Antibody variants against the RNA-binding protein KhpA

The starting design is an antibody Fv that sits against KhpA from Chloroflexota mainly through its heavy-chain loops. All structures and outcomes here come from computation, and none has been measured.

Target: MEELIRYLAESLVEQPDRVRVYTKETRHETIIKLRVAQQDVGRVVGRNGRVANAMRALLEVAARNHRKPVLLEID

Starting design: VH: QVQLVQSGAEVKKPGASVKVSCKASGYTFDDYKANWVRQAPGQGLEWMGDILLGFNYKQYDKKFQGRVTMTRDTSISTAYMELSRLRSDDTAVYYCARDDVGGPTITGMDVWGQGTTVTVSS VL: DIQMTQSPSFLSASVGDRVTITCRASQGIDNTLAWYQQKPEKAPKRLIYAADNLDSGVPSRFSGSGSGTEFTLTISSLQPEDFATYYCQQLQDPPYTFGQGTKLEIK

Co-folded model of the target and the binder:
Amino acid sequence: MEELIRYLAESLVEQPDRVRVYTKETRHETIIKLRVAQQDVGRVVGRNGRVANAMRALLEVAARNHRKPVLLEID
Amino acid sequence: QVQLVQSGAEVKKPGASVKVSCKASGYTFDDYKANWVRQAPGQGLEWMGDILLGFNYKQYDKKFQGRVTMTRDTSISTAYMELSRLRSDDTAVYYCARDDVGGPTITGMDVWGQGTTVTVSS
Amino acid sequence: DIQMTQSPSFLSASVGDRVTITCRASQGIDNTLAWYQQKPEKAPKRLIYAADNLDSGVPSRFSGSGSGTEFTLTISSLQPEDFATYYCQQLQDPPYTFGQGTKLEIK
Repeated sequence: MEELIRYLAESLVEQPDRVRVYTKETRHETIIKLRVAQQDVGRVVGRNGRVANAMRALLEVAARNHRKPVLLEID
Repeated sequence: QVQLVQSGAEVKKPGASVKVSCKASGYTFDDYKANWVRQAPGQGLEWMGDILLGFNYKQYDKKFQGRVTMTRDTSISTAYMELSRLRSDDTAVYYCARDDVGGPTITGMDVWGQGTTVTVSS
Repeated sequence: DIQMTQSPSFLSASVGDRVTITCRASQGIDNTLAWYQQKPEKAPKRLIYAADNLDSGVPSRFSGSGSGTEFTLTISSLQPEDFATYYCQQLQDPPYTFGQGTKLEIK
């Protein structure tokens, strides 16, 4: 799950060496957190969240067998 | 029925903080953006910031950067706006409003909460 | 930041009049503009999105036009219930700024 999001983000940004992906587990959810260089935030979010929505759709497919709901957060 | 219900009116002293809630019903919360807009007495509308609810991604007007925090709790379909270090010129009605981010068209805020009056006085 | 300038700030008109409210952006915003109506003590209500798309349930006497930097809201035949303040908002780039408003009074 992290590797998918890292791959996608690194392909979209100008500074792939500043991409950080990590996982936060809560009782109810698994949260994949993505951070990029400030100048690249628009590339991973997209206009009105369109790019972020596409990444979430792919993550949902990749996480079909995951025990908890998987969320994507972008900082 | 699509609806946004905000928390009740607040009276605060200068230097305090206020946290306004906005509970959504009748739609898929995570598929929308929540905006916070305020209106001082007799004045126009002022956009404060927004949060892409599904991604927890926030943008603030630089005027409020450092004083405003926008959050959400997806388990209860509720968005929050907290404004700190209040001043008398923060006296306003604070609105939450949703924006449909699922389609190709940029549409603006189709549903608004009823507003929350925050009064800051000494 | 993109500045939105409405004109006029105040407008007084009679029932049946055609009124036009204009909104100018300080830079190009394509068609990313919405119009809102706000009555006293009420939340704003969206009338028009994407410059010229009438919201569902909004009377056909309301229309929007424009692109780029100049936009208009037109009420073809003013009704008593149209007493309100009207705002434009640009949605091109944050901060998503509003015009200062146009207060419409009915004689």

Antibody residues carry H: or L: for the heavy or light chain, and target residues have no prefix. Numbering is sequential along each chain.

In CDR-H2, H:F55 lies between a target helix (A52, N53, R56) and a strand (L72, I74), with H:Y57 against V41 and V45. Salt bridges join H:D31 to R56 and the framework residue H:R72 to E73. CDR-H3 and CDR-L3 meet the target loop bearing R47 and N48.

1. What does H:G54K/Y57R do, given that the glycine only grazes R56 and L72 and the tyrosine rests on V41 and V45? The variant is a much poorer predicted binder than the start, and it cannot be placed reliably on the target. Positive charge may be unwelcome both near R56 and against the nonpolar valines, but the two effects cannot be separated.

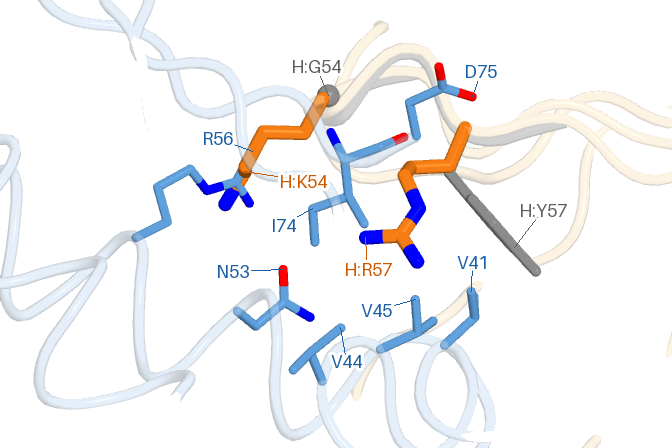
H:G54K/Y57R laid onto the earlier pose, with old side chains in gray, new ones in orange and target residues, including V41, V45 and R56, in blue. These views use one predicted model apiece and draw its polar contacts as dashes; only those that persist from model to model count as bonds in the text.

2. H:N56 lies against E73, and H:V101 against N48. How does H:N56Y/V101I fare? It underperforms the start in silico. Both side chains grow, so crowding is possible, but the pose is too uncertain to show a cause.

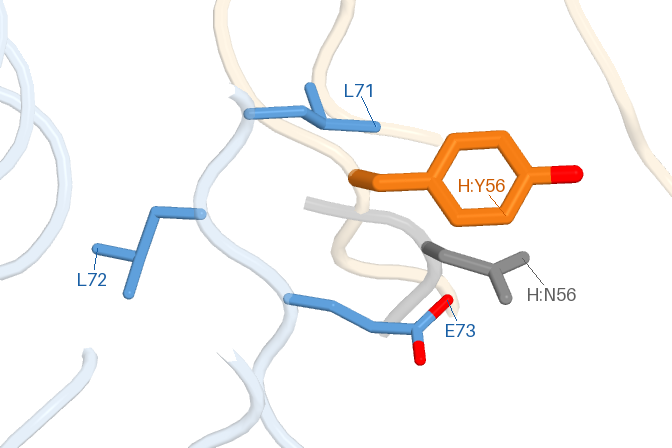
H:N56Y with target residues L71, L72 and E73.

3. H:F55 contacts A52, N53, R56 and L72, and its backbone hydrogen-bonds to that of I74. What follows when H:F55Y adds a hydroxyl? Predicted binding is essentially unchanged, and phenylalanine stays. Tyrosine keeps the I74 bond and adds hydrogen bonds to A52, N53 and R56, which may only repay the cost of taking the hydroxyl out of water.

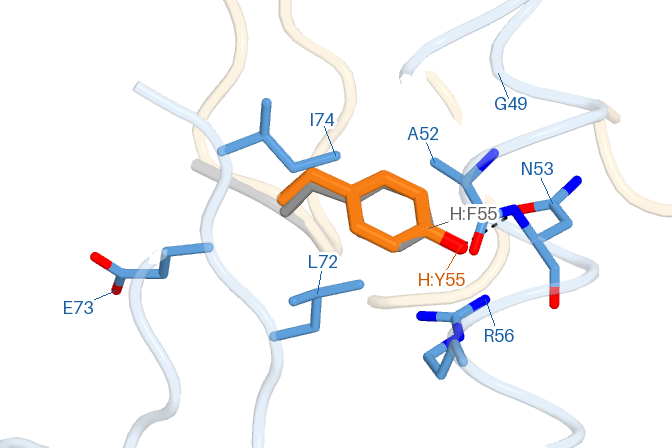
H:F55Y among target residues A52, N53, R56, L72 and I74.

4. H:G103 in CDR-H3 has no lasting contact with the target. Does H:G103E matter? Predicted binding is greatly improved, and this becomes the best design so far. The backbone of H:E103 hydrogen-bonds to N48, H:V101 meets G49, and the backbones of L:L91 and L:Q92 bond to R47. Meanwhile R47 loses its contact with H:I106 and its earlier bond to L:Q92. The glutamate forms no salt bridge, so the gain may come from a less flexible loop that presents its backbone better.

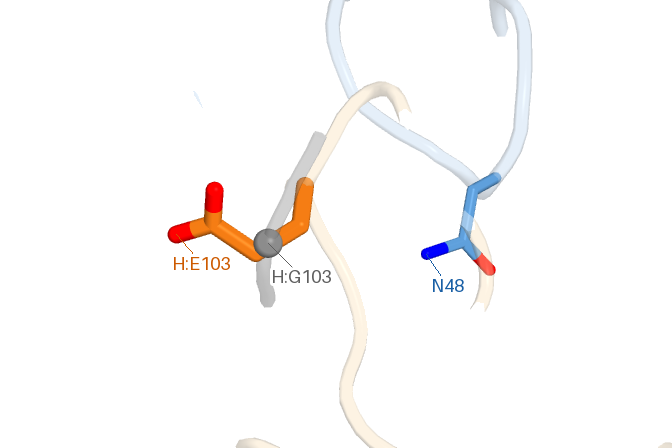
H:G103E with target residue N48.

5. L:D93 only brushes R47, so what comes of L:D93G? The modelled interface deteriorates sharply, and the aspartate stays. Glycine makes no stable contact. Although H:I106 returns to R47, the backbone bonds from H:E103 to N48 and from L:L91 and L:Q92 to R47 disappear. The aspartate probably supports this arrangement through loop shape or attraction to the arginine.

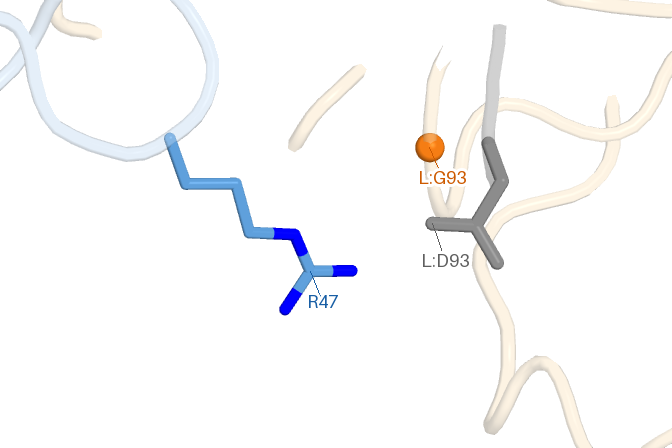
L:D93G with target residue R47.

6. What happens when H:F55L puts a branched side chain where the ring meets A52, N53, R56 and L72? The result is a far poorer predicted binder than the best design so far. Leucine touches A52, L72 and I74 and keeps the backbone bond, but no longer presses against N53 or R56. H:D100 and H:G102 also lose their bonds to N48. Since tyrosine is tolerated, a flat ring seems better able to span helix and strand.

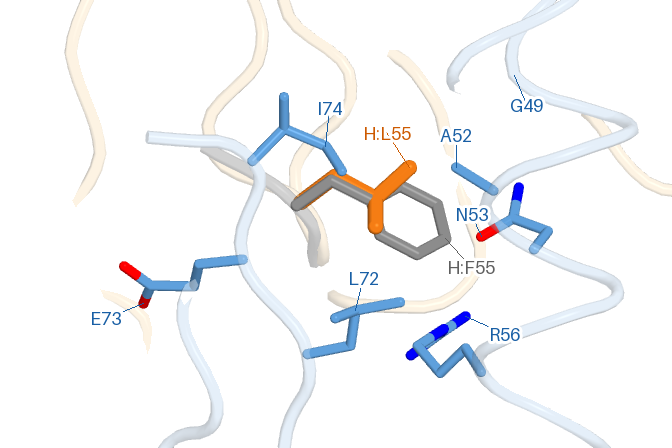
H:F55L among target residues A52, N53, R56, L72 and I74.

7. How does H:Y57W, which enlarges the ring resting on V41 and V45, affect the design? Predicted binding is greatly reduced, and the replacement is dropped. No dependable pose emerges, so it is only an inference that tryptophan is too bulky for this patch.

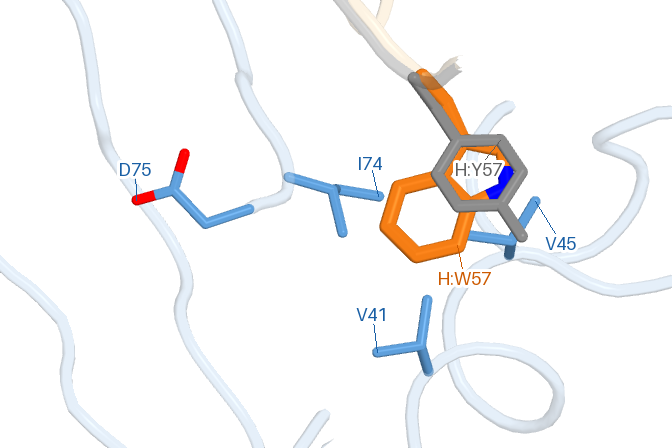
H:Y57W laid onto the earlier pose, with target residues V41, V45, I74 and D75.

8. H:L52 lightly touches V45, N48 and G49, as H:G54 does R56 and L72. What is the effect of H:L52F/G54R? In silico it underperforms the best design so far by a wide margin. The phenylalanine settles on N48 and G49, while the arginine lies against the similarly charged R56. H:D30 and H:D31 lose their bonds to R56, and H:F55 leaves L72. Repulsion is a likely cause, though the new ring may contribute.

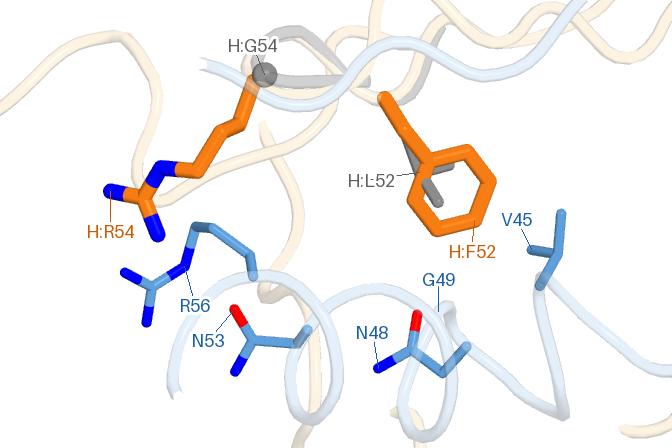
H:L52F/G54R with target residues V45, N48, G49 and R56.

9. What about H:G54P/Y57V, at the glycine skimming R56 and L72 and the tyrosine covering V41 and V45? The modelled interface improves, and both replacements are carried forward. Proline rests against R56, and valine contacts V45 and I74, while H:V101 loses its packing against G49. Proline may steady the turn without adding charge, and valine may fit the nonpolar patch more neatly, but neither can be credited alone.

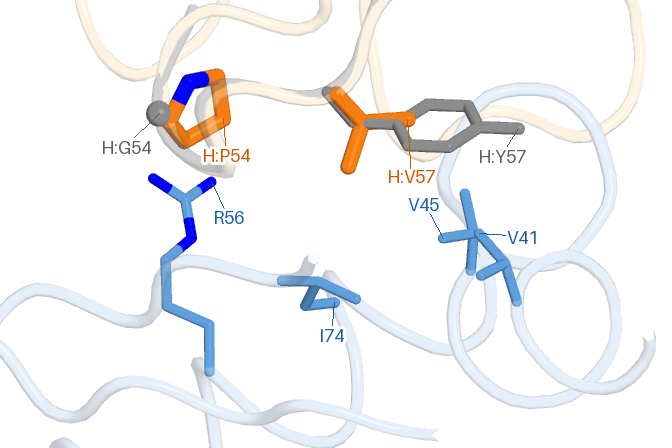
H:G54P/Y57V with target residues V41, V45, R56 and I74.

10. H:D30 hydrogen-bonds to R56 through its backbone. Does H:D30T make a difference? It gives a better predicted binder, which becomes the best design so far. Threonine keeps the same backbone bond and nothing changes elsewhere, so the contacts do not explain the gain.

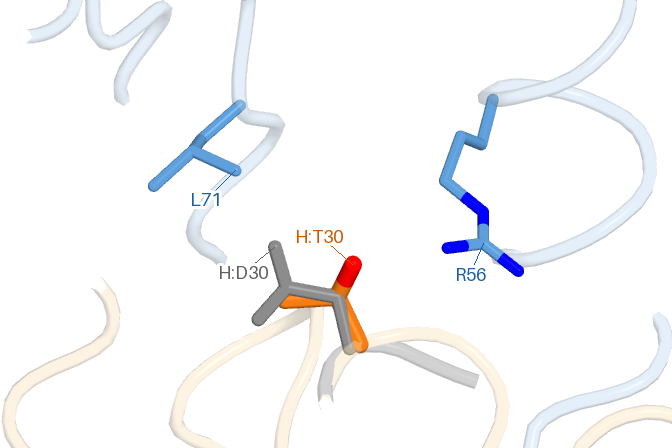
H:D30T with target residues R56 and L71.

11. H:L52 just reaches V45, N48 and G49, and the backbone of H:D100 bonds to N48. Where does H:L52V/D100N lead? Predicted binding is much reduced, and neither replacement is kept. The shorter valine makes no lasting contact, and asparagine bonds to N48 through its side chain instead. H:F55 gains packing against I74, but H:P104 loses a backbone bond to R47. A disturbed CDR-H3, a gap left by the leucine, or both could be responsible.

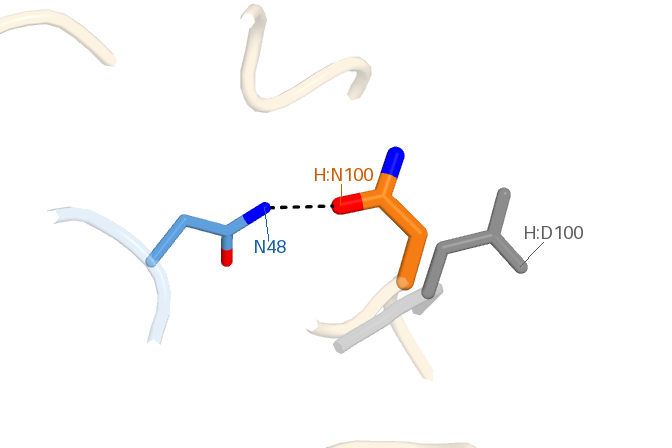
H:D100N with target residue N48.

12. With H:F55 against A52, N53, R56 and L72, and H:I106 now against N48, how does H:F55W/I106L compare? It is a much poorer predicted binder than the best design so far. Tryptophan keeps the backbone bond and adds packing against G49 and I74, but gives up R56, and the framework residue H:T74 parts from L71. Leucine still touches N48. The larger ring may shift the fit, although a cost from H:I106L cannot be excluded.

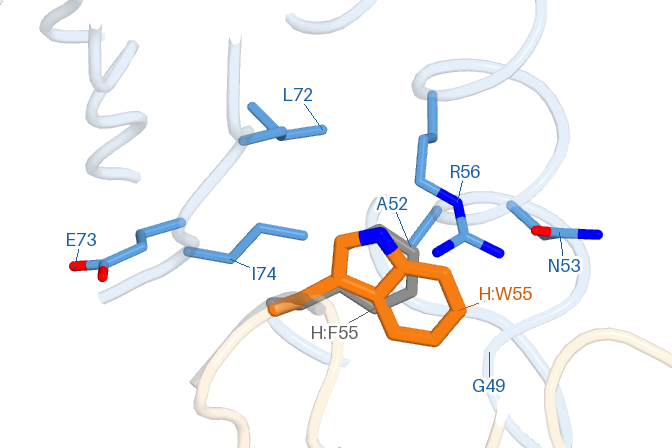
H:F55W among target residues G49, A52, N53, R56, L72 and I74.

13. H:N56 leans on E73, while H:V101 now only skims N48, G49 and N53. What does H:N56P/V101I bring? The variant strongly underperforms in silico, has no trustworthy pose and is set aside. Proline may distort the backbone beside the bond from H:F55 to I74. However, H:V101I is also present in trial 2 and could contribute to both losses.

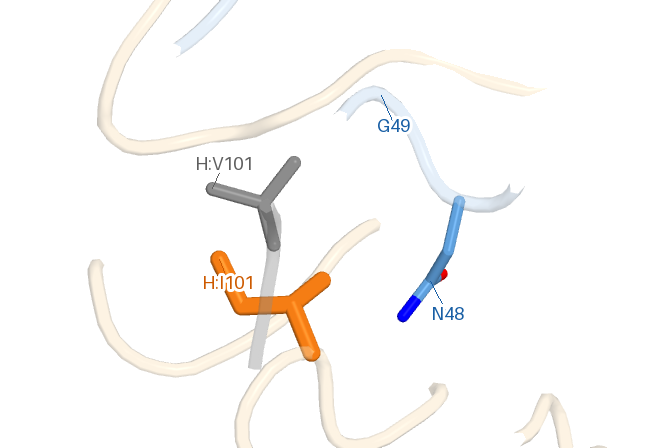
H:V101I with target residues N48 and G49.

14. H:G102 shares a backbone-to-backbone hydrogen bond with N48, which H:I106 also touches. How does the interface respond to H:G102D/I106G? In the model it deteriorates severely, so the best design so far stands. Aspartate only grazes N53 and R56, and the new glycine has no stable partner. The backbone bonds from CDR-H3 to R47 and N48 are lost, and new contacts, including a salt bridge from L:D93 to R47, do not compensate. Removing one glycine and adding another probably reshapes the loop.

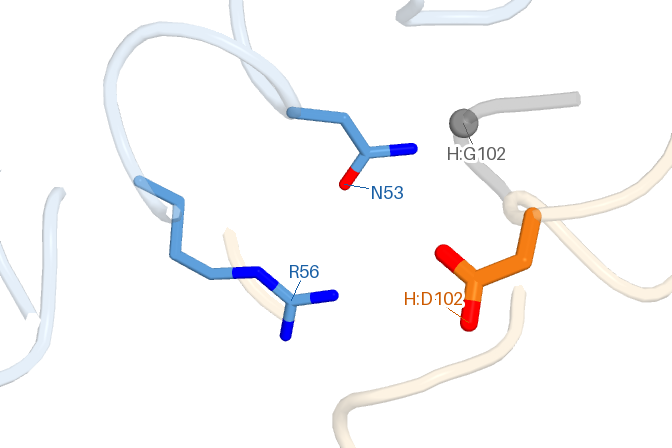
H:G102D with target residues N53 and R56, the old binder laid onto the new pose.

15. H:V57 sits on V45 and I74, and H:D100 offers its backbone to N48. What results from H:V57P/D100S? Predicted binding is greatly reduced, and the variant cannot be positioned with confidence. Proline might bend CDR-H2, or serine might unsettle CDR-H3, but there are no reliable contacts to decide between them.

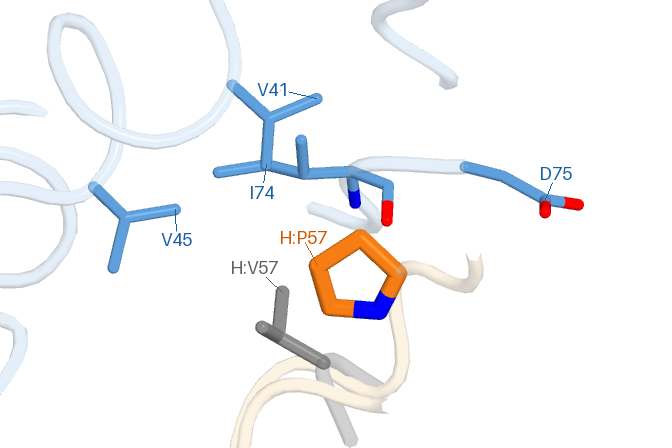
H:V57P with target residues V41, V45, I74 and D75.

The best design overall comes from trial 10 and carries H:D30T/G54P/Y57V/G103E. It is a far better predicted binder than the start, with a confidently modelled interface.

Final design: VH: QVQLVQSGAEVKKPGASVKVSCKASGYTFTDYKANWVRQAPGQGLEWMGDILLPFNVKQYDKKFQGRVTMTRDTSISTAYMELSRLRSDDTAVYYCARDDVGEPTITGMDVWGQGTTVTVSS VL: DIQMTQSPSFLSASVGDRVTITCRASQGIDNTLAWYQQKPEKAPKRLIYAADNLDSGVPSRFSGSGSGTEFTLTISSLQPEDFATYYCQQLQDPPYTFGQGTKLEIK

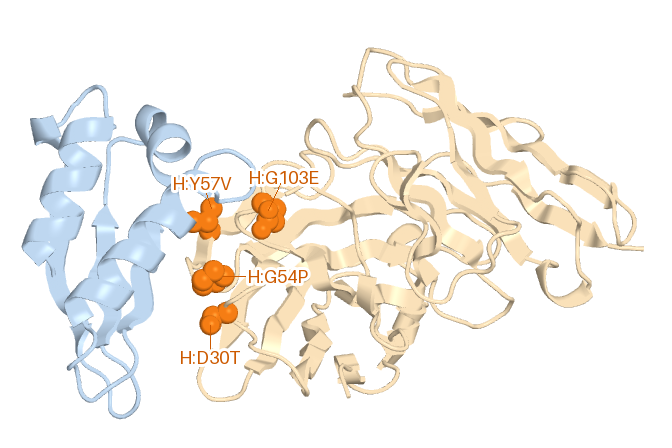
The whole final complex, with the target in pale blue, the binder in pale orange and the side chains that differ from the start as orange spheres.

Against the helix and strand of KhpA, the predictions favor phenylalanine or tyrosine at H:55, with its backbone bonded to I74. Around it they favor the pairing of H:P54 against R56 with a compact, nonpolar H:V57 on V45 and I74. The favored design also keeps H:N56 against E73, the acidic H:D31 opposite R56 and the basic H:R72 opposite E73, and has threonine in place of aspartate at H:30.

At R47 and N48, the predictions favor loops shaped to offer backbone hydrogen bonds. These come from H:D100, H:G102, H:E103, H:P104, L:L91 and L:Q92, and glutamate at H:103 and aspartate at L:93 each fare far better than glycine.

The predictions also argue against leucine at H:55 and tryptophan at H:57. With less certainty, because these replacements come in pairs, they disfavor positive charge at H:54 or H:57, tryptophan at H:55, proline at H:56 or H:57, and changes to H:L52 or to the CDR-H3 residues H:D100, H:V101, H:G102 and H:I106.